# Mutating a minibinder against phosphopantetheine adenylyltransferase

The target was phosphopantetheine adenylyltransferase from Ardenticatenales.

Target sequence: MIAVYPGSFDPPTDGHLNIIRRAARLFEQVIVAVGYNPRKKTMFTPEQRVLMLRLATADLPNVEVDSFTGMLLVEYARRKNADVIVKGLRNSADFQNEFQQFNMNFRLSGGLDTVFLPADNGELFVSSTLVRDMIVRNSHKLGLFVPEEVAAFVEQHRDQ

Starting binder sequence: QSLKERVAAMDADQALRLLVRLLDEAFDEDDLEGMEEVIRQTVEGASDPRFRAFVRAIGEHYLKDLREKLAAMQ

Here is the predicted structure of the unmutated complex.
């Protein structure tokens, strides 16, 4: 079974990696898919986000990192022959929004299911917004919230 | 408006971003008492017990590092 885990990953966080590792244990293959809109301003380019994810998942042989733009998630998932979409859930408001998105995707795809993985303790509160704020302020505690490979990437590219 | 009151009016993302900022500032100033106060008021302002536990854990990392930094100045 092939799973697609979509997101912006700007940048990848410990929360994202927790979901990726759990999905990698449940499915034969996991595609971590960086979705991007070229018109939207982001802190990192799609290429940088893919690289950070590849570095952080290098120990997971059944994880592939890819990017997509200009199509619906369900169209991308179909092109990749995915059997399921994986999403993380942090709270009940997330669930209601994701449930509505699931119903749309299921209908548009002719039956593509979504698997929801509940966020683990620390992942409830870690967001890319927090991490981006810490990067802007040059916080010395970035490593509490992102994988070490992501923190190292940020340090190497701070002025870019 | 006190930090406790500010935290009570924020969602967890806003409160955590503020906490990290204030802890970084107190660490840079070697202000152990300020750091303890920021942690305490954030805990008191938060209603979610899981968030309170997370705040304590984050705060302990900052406190440990500051104590080590101050001891190294000996």
């Amino acid at each position: 079974m092939i799973a697609v885990y979509p997101g912006s990953f700007d940048p990848p966080t410990d929360g994202h990696l927790n979901i990726i590792r759990r999905a990698a244990r449940l499915f034969e293959q996991v595609i971590v898919a960086v979705g991007y809109n070229p018109r939207k301003k982001t802190m990192f380019t799609p290429e940088q986000r893919v690289l950070m994810l590849r570095l952080a998942t290098a120990d997971l042989p059944n994880v592939e990192v890819d990017s997509f733009t200009g199509m619906l998630l369900v169209e991308y998932a179909r092109r990749k022959n995915a059997d399921v979409i994986v999403k993380g859930l942090r709270n009940s408001a997330d669930f209601q929004n994701e449930f509505q998105q699931f119903n749309m995707n299921f209908r548009l795809s002719g039956g593509l299911d979504t698997v929801f993985l509940p966020a683990d303790n620390g992942e409830l509160f870690v967001s890319s917004t927090l991490v981006r704020d810490m990067i802007v302020r040059n916080s010395h505690k970035l490593g509490l919230f992102v994988p070490e490979e992501v923190a190292a990437f940020v340090e190497q590219h701070r002025d870019q | 408006q006190s930090l406790k009151e500010r935290v009570a009016a924020m969602d967890a993302d806003q409160a955590l971003r503020l906490l990290v900022r204030l802890l970084d500032e107190a660490f840079d100033e070697d202000d152990l008492e300020g750091m303890e106060e920021v942690i305490r008021q954030t805990v008191e302002g938060a209603s979610d017990p899981r968030f309170r536990a997370f705040v304590r854990a984050i705060g302990e990392h900052y406190l440990k590092d500051l104590r080590e930094k101050l001891a190294a100045m000996q």

All structures and binding outcomes here were computed, not measured.

## 1. D13V/R50K

The D13V/R50K mutant came out far ahead in the prediction and became the parent sequence. On binder helix 2, Asp13 had hydrogen-bonded to target Ser127, whereas valine rested against target Phe125. Position 50, on helix 4, only grazed the target with either side chain. Binder Leu16 and Phe54 also gained contact with target Val126, and binder Arg17 formed a salt bridge to target Asp133. A nonpolar group plausibly suited the Phe125 ring better than a carboxylate, though neither mutation was tested alone.

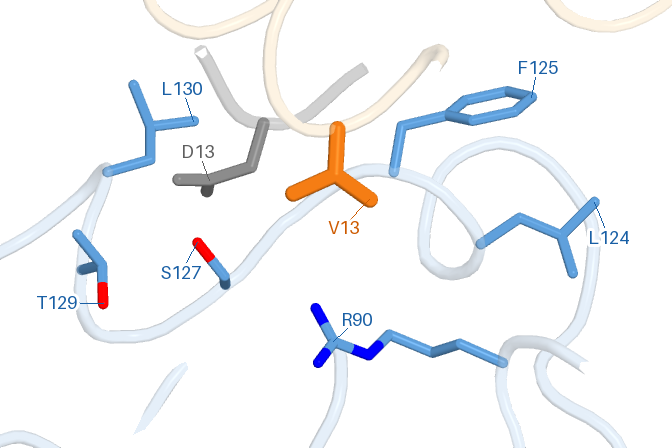
D13V, with the old side chain gray, the new one orange, and target residues including Phe125 and Ser127 blue. The close-ups each come from a single predicted structure, whose polar contacts are dashed; only those that persist from model to model count as bonds in the text.

## 2. R17F/F51L

R17F/F51L was predicted to destabilize the complex severely. In the parent sequence, binder Arg17 lay against target Thr129 and Leu130 and paired with Asp133, while binder Phe51 met target Phe125. The mutant could not be placed reliably, so blaming the lost charge or aromatic contact remained an inference.

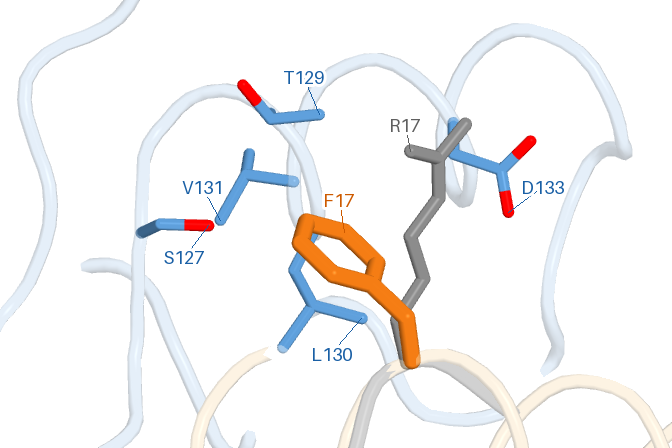
R17F overlaid on the parent's pose, near target Thr129, Leu130 and Asp133.

## 3. Y62W

Y62W fell far behind in the prediction. Tyr62, on binder helix 4, had leaned against target Lys141, and no dependable arrangement emerged with tryptophan. The larger ring may have been hard to accommodate in this particular sequence.

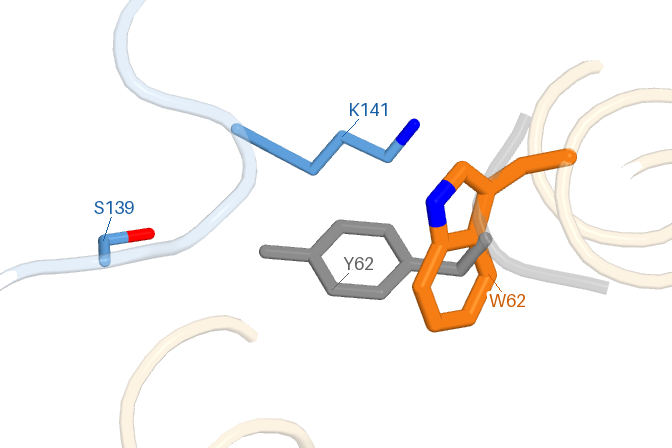
Y62W overlaid on the parent's pose, beside target Ser139 and Lys141.

## 4. F54W

With F54W, the modelled complex was greatly destabilized. Phe54, on binder helix 4, had nestled among target Gly122, Phe125, Val126 and Phe145. This largely nonpolar patch perhaps suited a phenyl ring better than a bulkier indole, but the mutant's placement was too uncertain to show it.

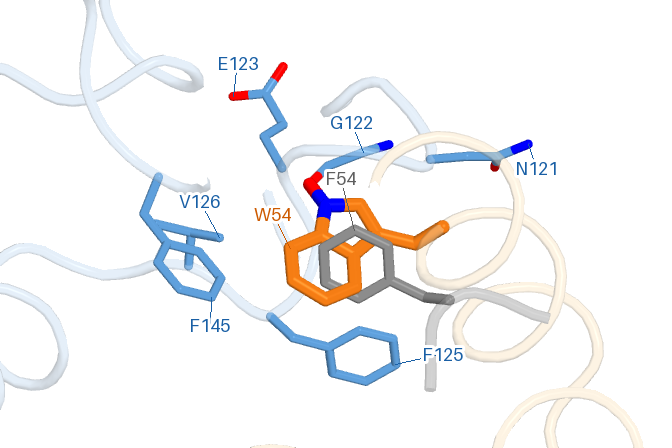
F54W among target Gly122, Phe125, Val126 and Phe145.

## 5. M73A

The prediction put M73A far ahead, and it joined D13V/R50K in the parent sequence. Neither methionine nor alanine, near the end of binder helix 4, touched the target consistently. The contacts did not explain the gain.

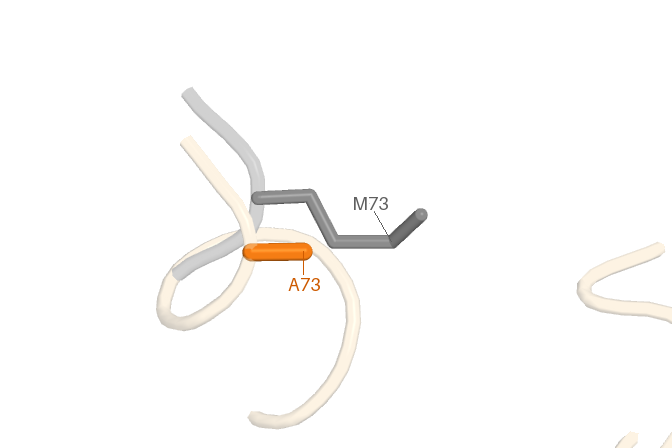
M73A, with no target residue close enough to draw.

## 6. F51M/D65P

F51M/D65P was predicted to be strongly destabilizing and yielded no trustworthy binding geometry. Binder helix 4 gave up both the ring facing target Phe125 and the aspartate paired with target Lys141. Proline also lacks the backbone amide hydrogen that sustains a helix, so it may have distorted the binder itself.

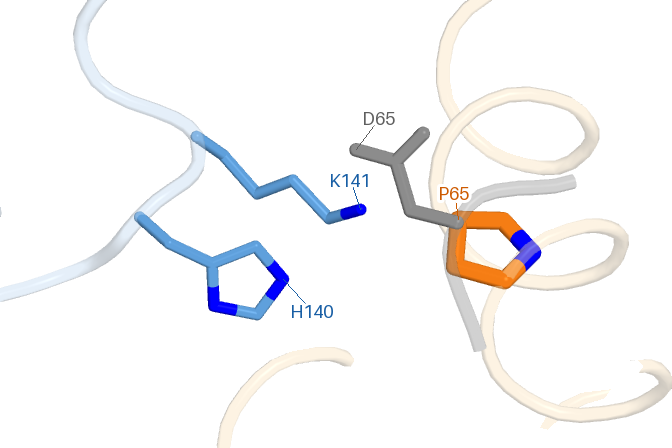
D65P beside target His140 and Lys141.

## 7. R17S/F51M

R17S/F51M trailed the parent sequence by a wide margin in the prediction, and its position on the target was unresolved. Short, neutral serine could not reproduce binder Arg17's salt bridge to target Asp133, and methionine replaced the ring beside target Phe125 with a flexible chain. Either loss could have mattered.

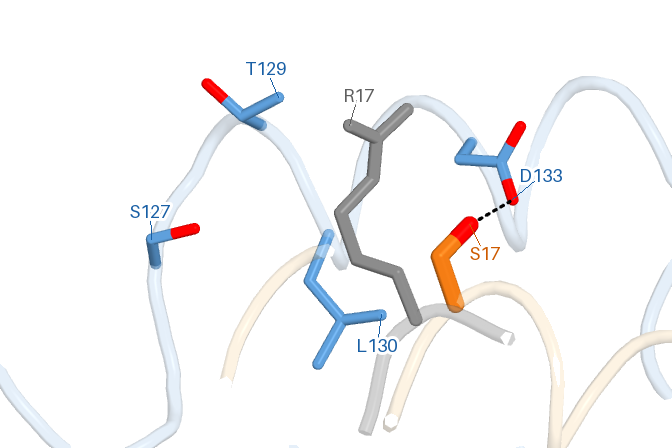
R17S near target Thr129, Leu130 and Asp133.

## 8. V20Y/F54W

V20Y/F54W came out far behind in the prediction. Val20, on binder helix 2, had touched target Leu130, Met134 and Phe145. Tyrosine lost Met134 but hydrogen-bonded to the backbone of target Phe125, while binder Trp54 kept phenylalanine's partners. Elsewhere, binder Ala12 and Val13 lost target Phe125, and binder Leu16 lost target Val126. The added bulk may have displaced that end of helix 2, outweighing new contacts made by binder Arg17 and Phe27.

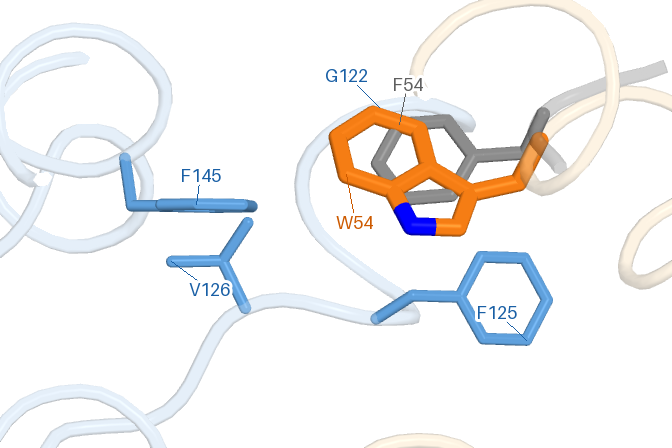
F54W with target Gly122, Phe125, Val126 and Phe145.

## 9. L16I/R17H

L16I/R17H was predicted to destabilize the complex. Leu16, on binder helix 2, had fitted against target Phe125, Val126 and Leu130; isoleucine, which branches nearer the backbone, only brushed Phe125 and Leu130. Binder His17 stayed against target Thr129 and Leu130 but lacked the salt bridge to Asp133. Other contacts shifted too, though looser packing and the missing charge pair were plausible causes.

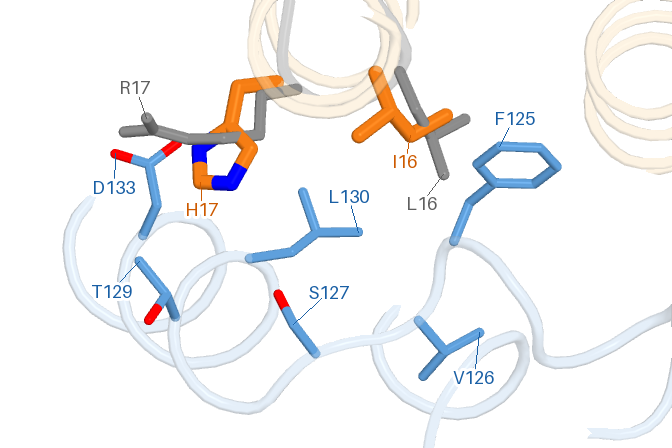
L16I/R17H facing target Phe125, Val126, Thr129, Leu130 and Asp133.

## 10. D24N/F27Q

The prediction left D24N/F27Q far behind, without a reliable bound structure. On binder helix 2, Asp24 had formed a salt bridge with target Arg137 and a hydrogen bond with Ser139, while binder Phe27 lay against target His140. Amides can hydrogen-bond, but they offer neither a negative charge nor an aromatic face, and this site probably favored at least one of those.

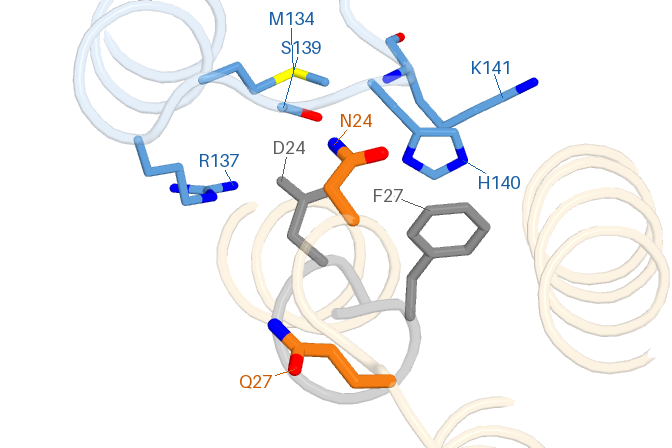
D24N/F27Q overlaid on the parent's pose, near target Arg137, Ser139 and His140.

## 11. F51I/I58L

A large destabilization was predicted for F51I/I58L. Binder Phe51 had contacted target Phe125, and binder Ile58, farther along helix 4, had met target Leu144 and Phe145. Both replacements were hydrophobic, suggesting that shape mattered too, although the mutant's contacts could not be established.

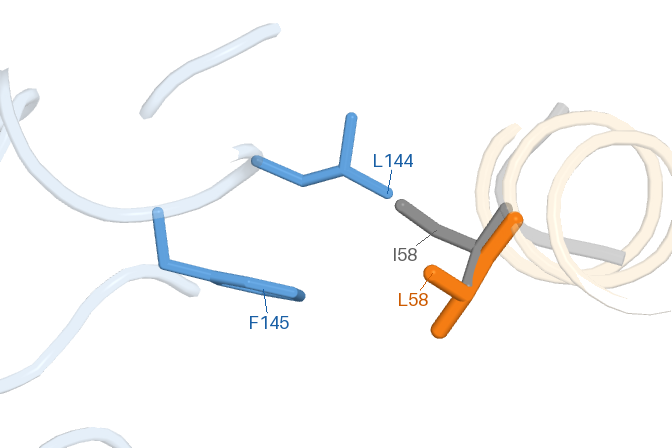
I58L beside target Leu144 and Phe145.

## 12. D30G/Y62W

D30G/Y62W was predicted to stabilize the complex, and both mutations entered the parent sequence. Binder Tyr62 had by now been touching target His140, Lys141 and Leu144; tryptophan exchanged His140 for the nonpolar Met134. Binder Val20 and Phe54 lost target Phe145, and binder Asp65 stopped packing against target Lys141 while keeping their salt bridge. Binder loop position 30 made no lasting target contact in either form.

Y62W alone had fared badly before M73A was adopted, so its effect seemed to depend on context. A more flexible glycine loop, or the earlier alanine, may have helped the indole fit.

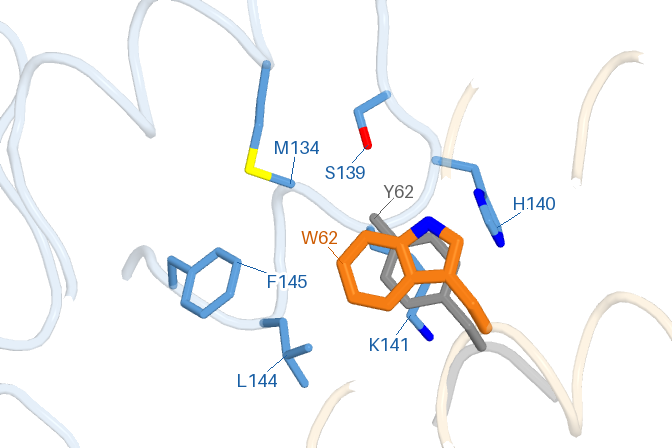
Y62W among target Met134, His140, Lys141 and Leu144.

## 13. F51V/H61S

F51V/H61S came out behind the updated parent sequence in the prediction. Binder Val51 still reached target Phe125, but binder Phe54 lost target Val126. Farther along helix 4, replacing His61 with serine traded packing against target Leu144 for a hydrogen bond to Lys141. That bond apparently did not make up for the smaller side chains.

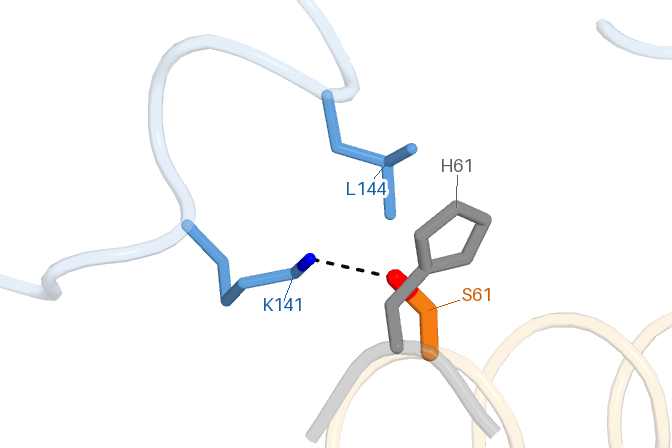
H61S near target Lys141 and Leu144.

## 14. V20A/D65E

For V20A/D65E, the predicted destabilization was large, and no convincing binding mode appeared. Binder Val20 had contacted target Leu130 and Met134, while binder Asp65 hydrogen-bonded to target His140 and paired with Lys141. Alanine may have left a hydrophobic gap, or glutamate's extra length may have misplaced the charge.

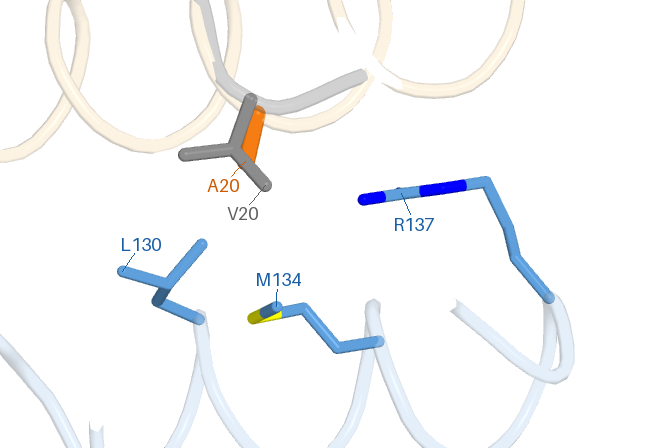
V20A overlaid on the parent's pose, near target Leu130, Met134 and Arg137.

## 15. D48N/K50R

D48N/K50R finished about level in the prediction and was not kept. Binder loop residue 48 only skimmed target Phe125 before and after. Restoring binder Arg50 turned a glancing contact with target Leu124 into packing, without a net benefit. Both positions seemed peripheral, hinting that D13V had mattered more in the first mutant.

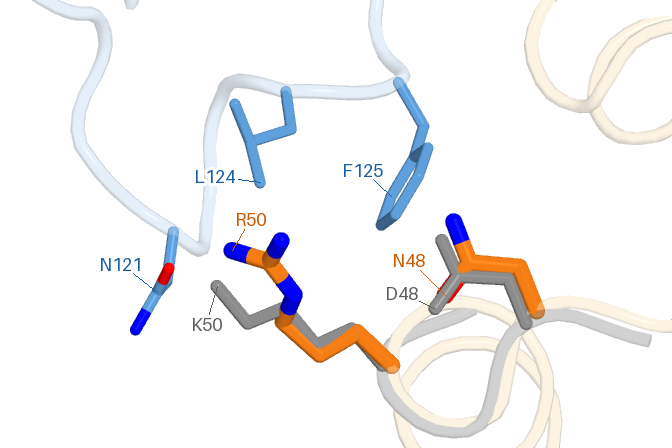
D48N/K50R near target Asn121, Leu124 and Phe125.

## 16. F51Y/F54Y

Predicted stability was essentially unchanged by F51Y/F54Y, so the parent sequence stood. Binder Tyr51 retained target Phe125, and binder Tyr54 retained target Gly122 and Phe125 but lost Val126. Binder Trp62 also lost target Met134. Tyrosine preserves phenylalanine's six-membered ring, which may explain the tolerance.

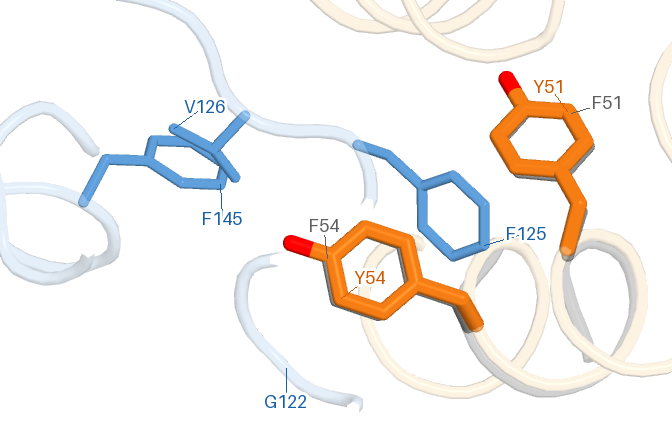
F51Y/F54Y with target Gly122, Phe125, Val126 and Phe145.

## 17. K50L/F51Y

K50L/F51Y roughly tied with the parent sequence in the prediction and was not carried forward. Like lysine, binder Leu50 made only marginal contact with target Asn121, Leu124 and Phe125. Binder Tyr51 again met target Phe125, while binder Phe54 lost target Val126. A positive charge at position 50 appeared dispensable.

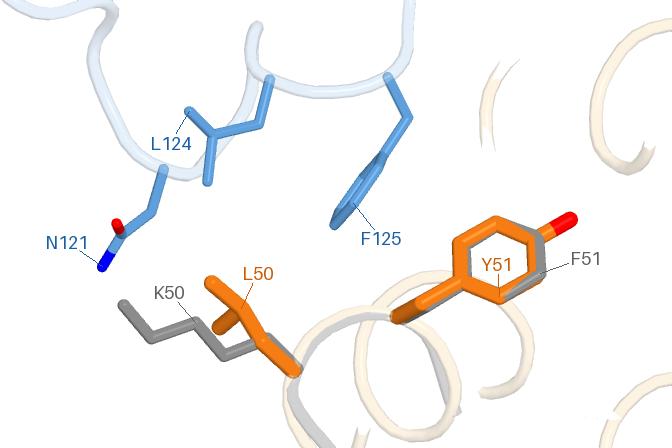
K50L/F51Y beside target Asn121, Leu124 and Phe125.

## The final design and what the predictions favored

The best design was mutant 12, carrying D13V/D30G/R50K/Y62W/M73A. It came out far ahead of the starting binder in the prediction, with a confidently modelled interface.

Final binder sequence: QSLKERVAAMDAVQALRLLVRLLDEAFDEGDLEGMEEVIRQTVEGASDPKFRAFVRAIGEHWLKDLREKLAAAQ

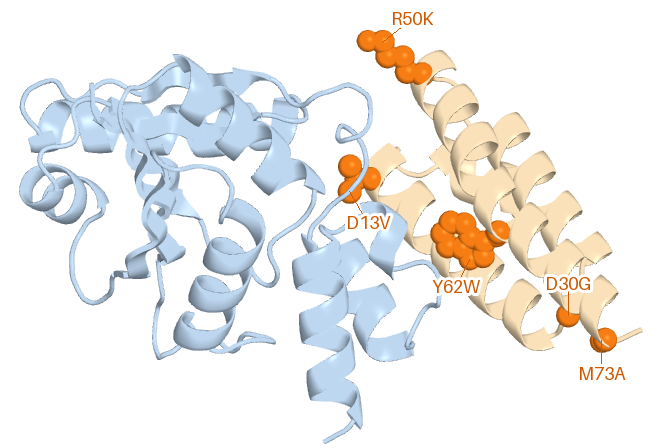
The final complex, with the target pale blue, the binder pale orange, and side chains that differ from the start as orange spheres.

The predictions favored nonpolar cover for target Phe125, Val126, Leu130 and Met134. Binder helix 2 supplied Ala12, Val13, Leu16 and the medium-sized Val20, while helix 4 supplied rings at 51 and 54, where phenylalanine and tyrosine fared similarly. Binder Phe27 covered target His140, and binder His61 and Trp62 met target Leu144, though tryptophan was favored only with D30G and M73A present.

They also favored complementary charges: binder Arg17 for target Asp133, binder Asp24 for target Arg137, and binder Asp65 for target Lys141.

Binder changes to avoid, on this evidence, included tryptophan at 54, removing those charges, resizing Val20, nonaromatic residues at 51, altered branching at 16 or 58, and proline or glutamate at 65. Apart from F54W, these were tested only in pairs, so their individual predicted costs remained uncertain.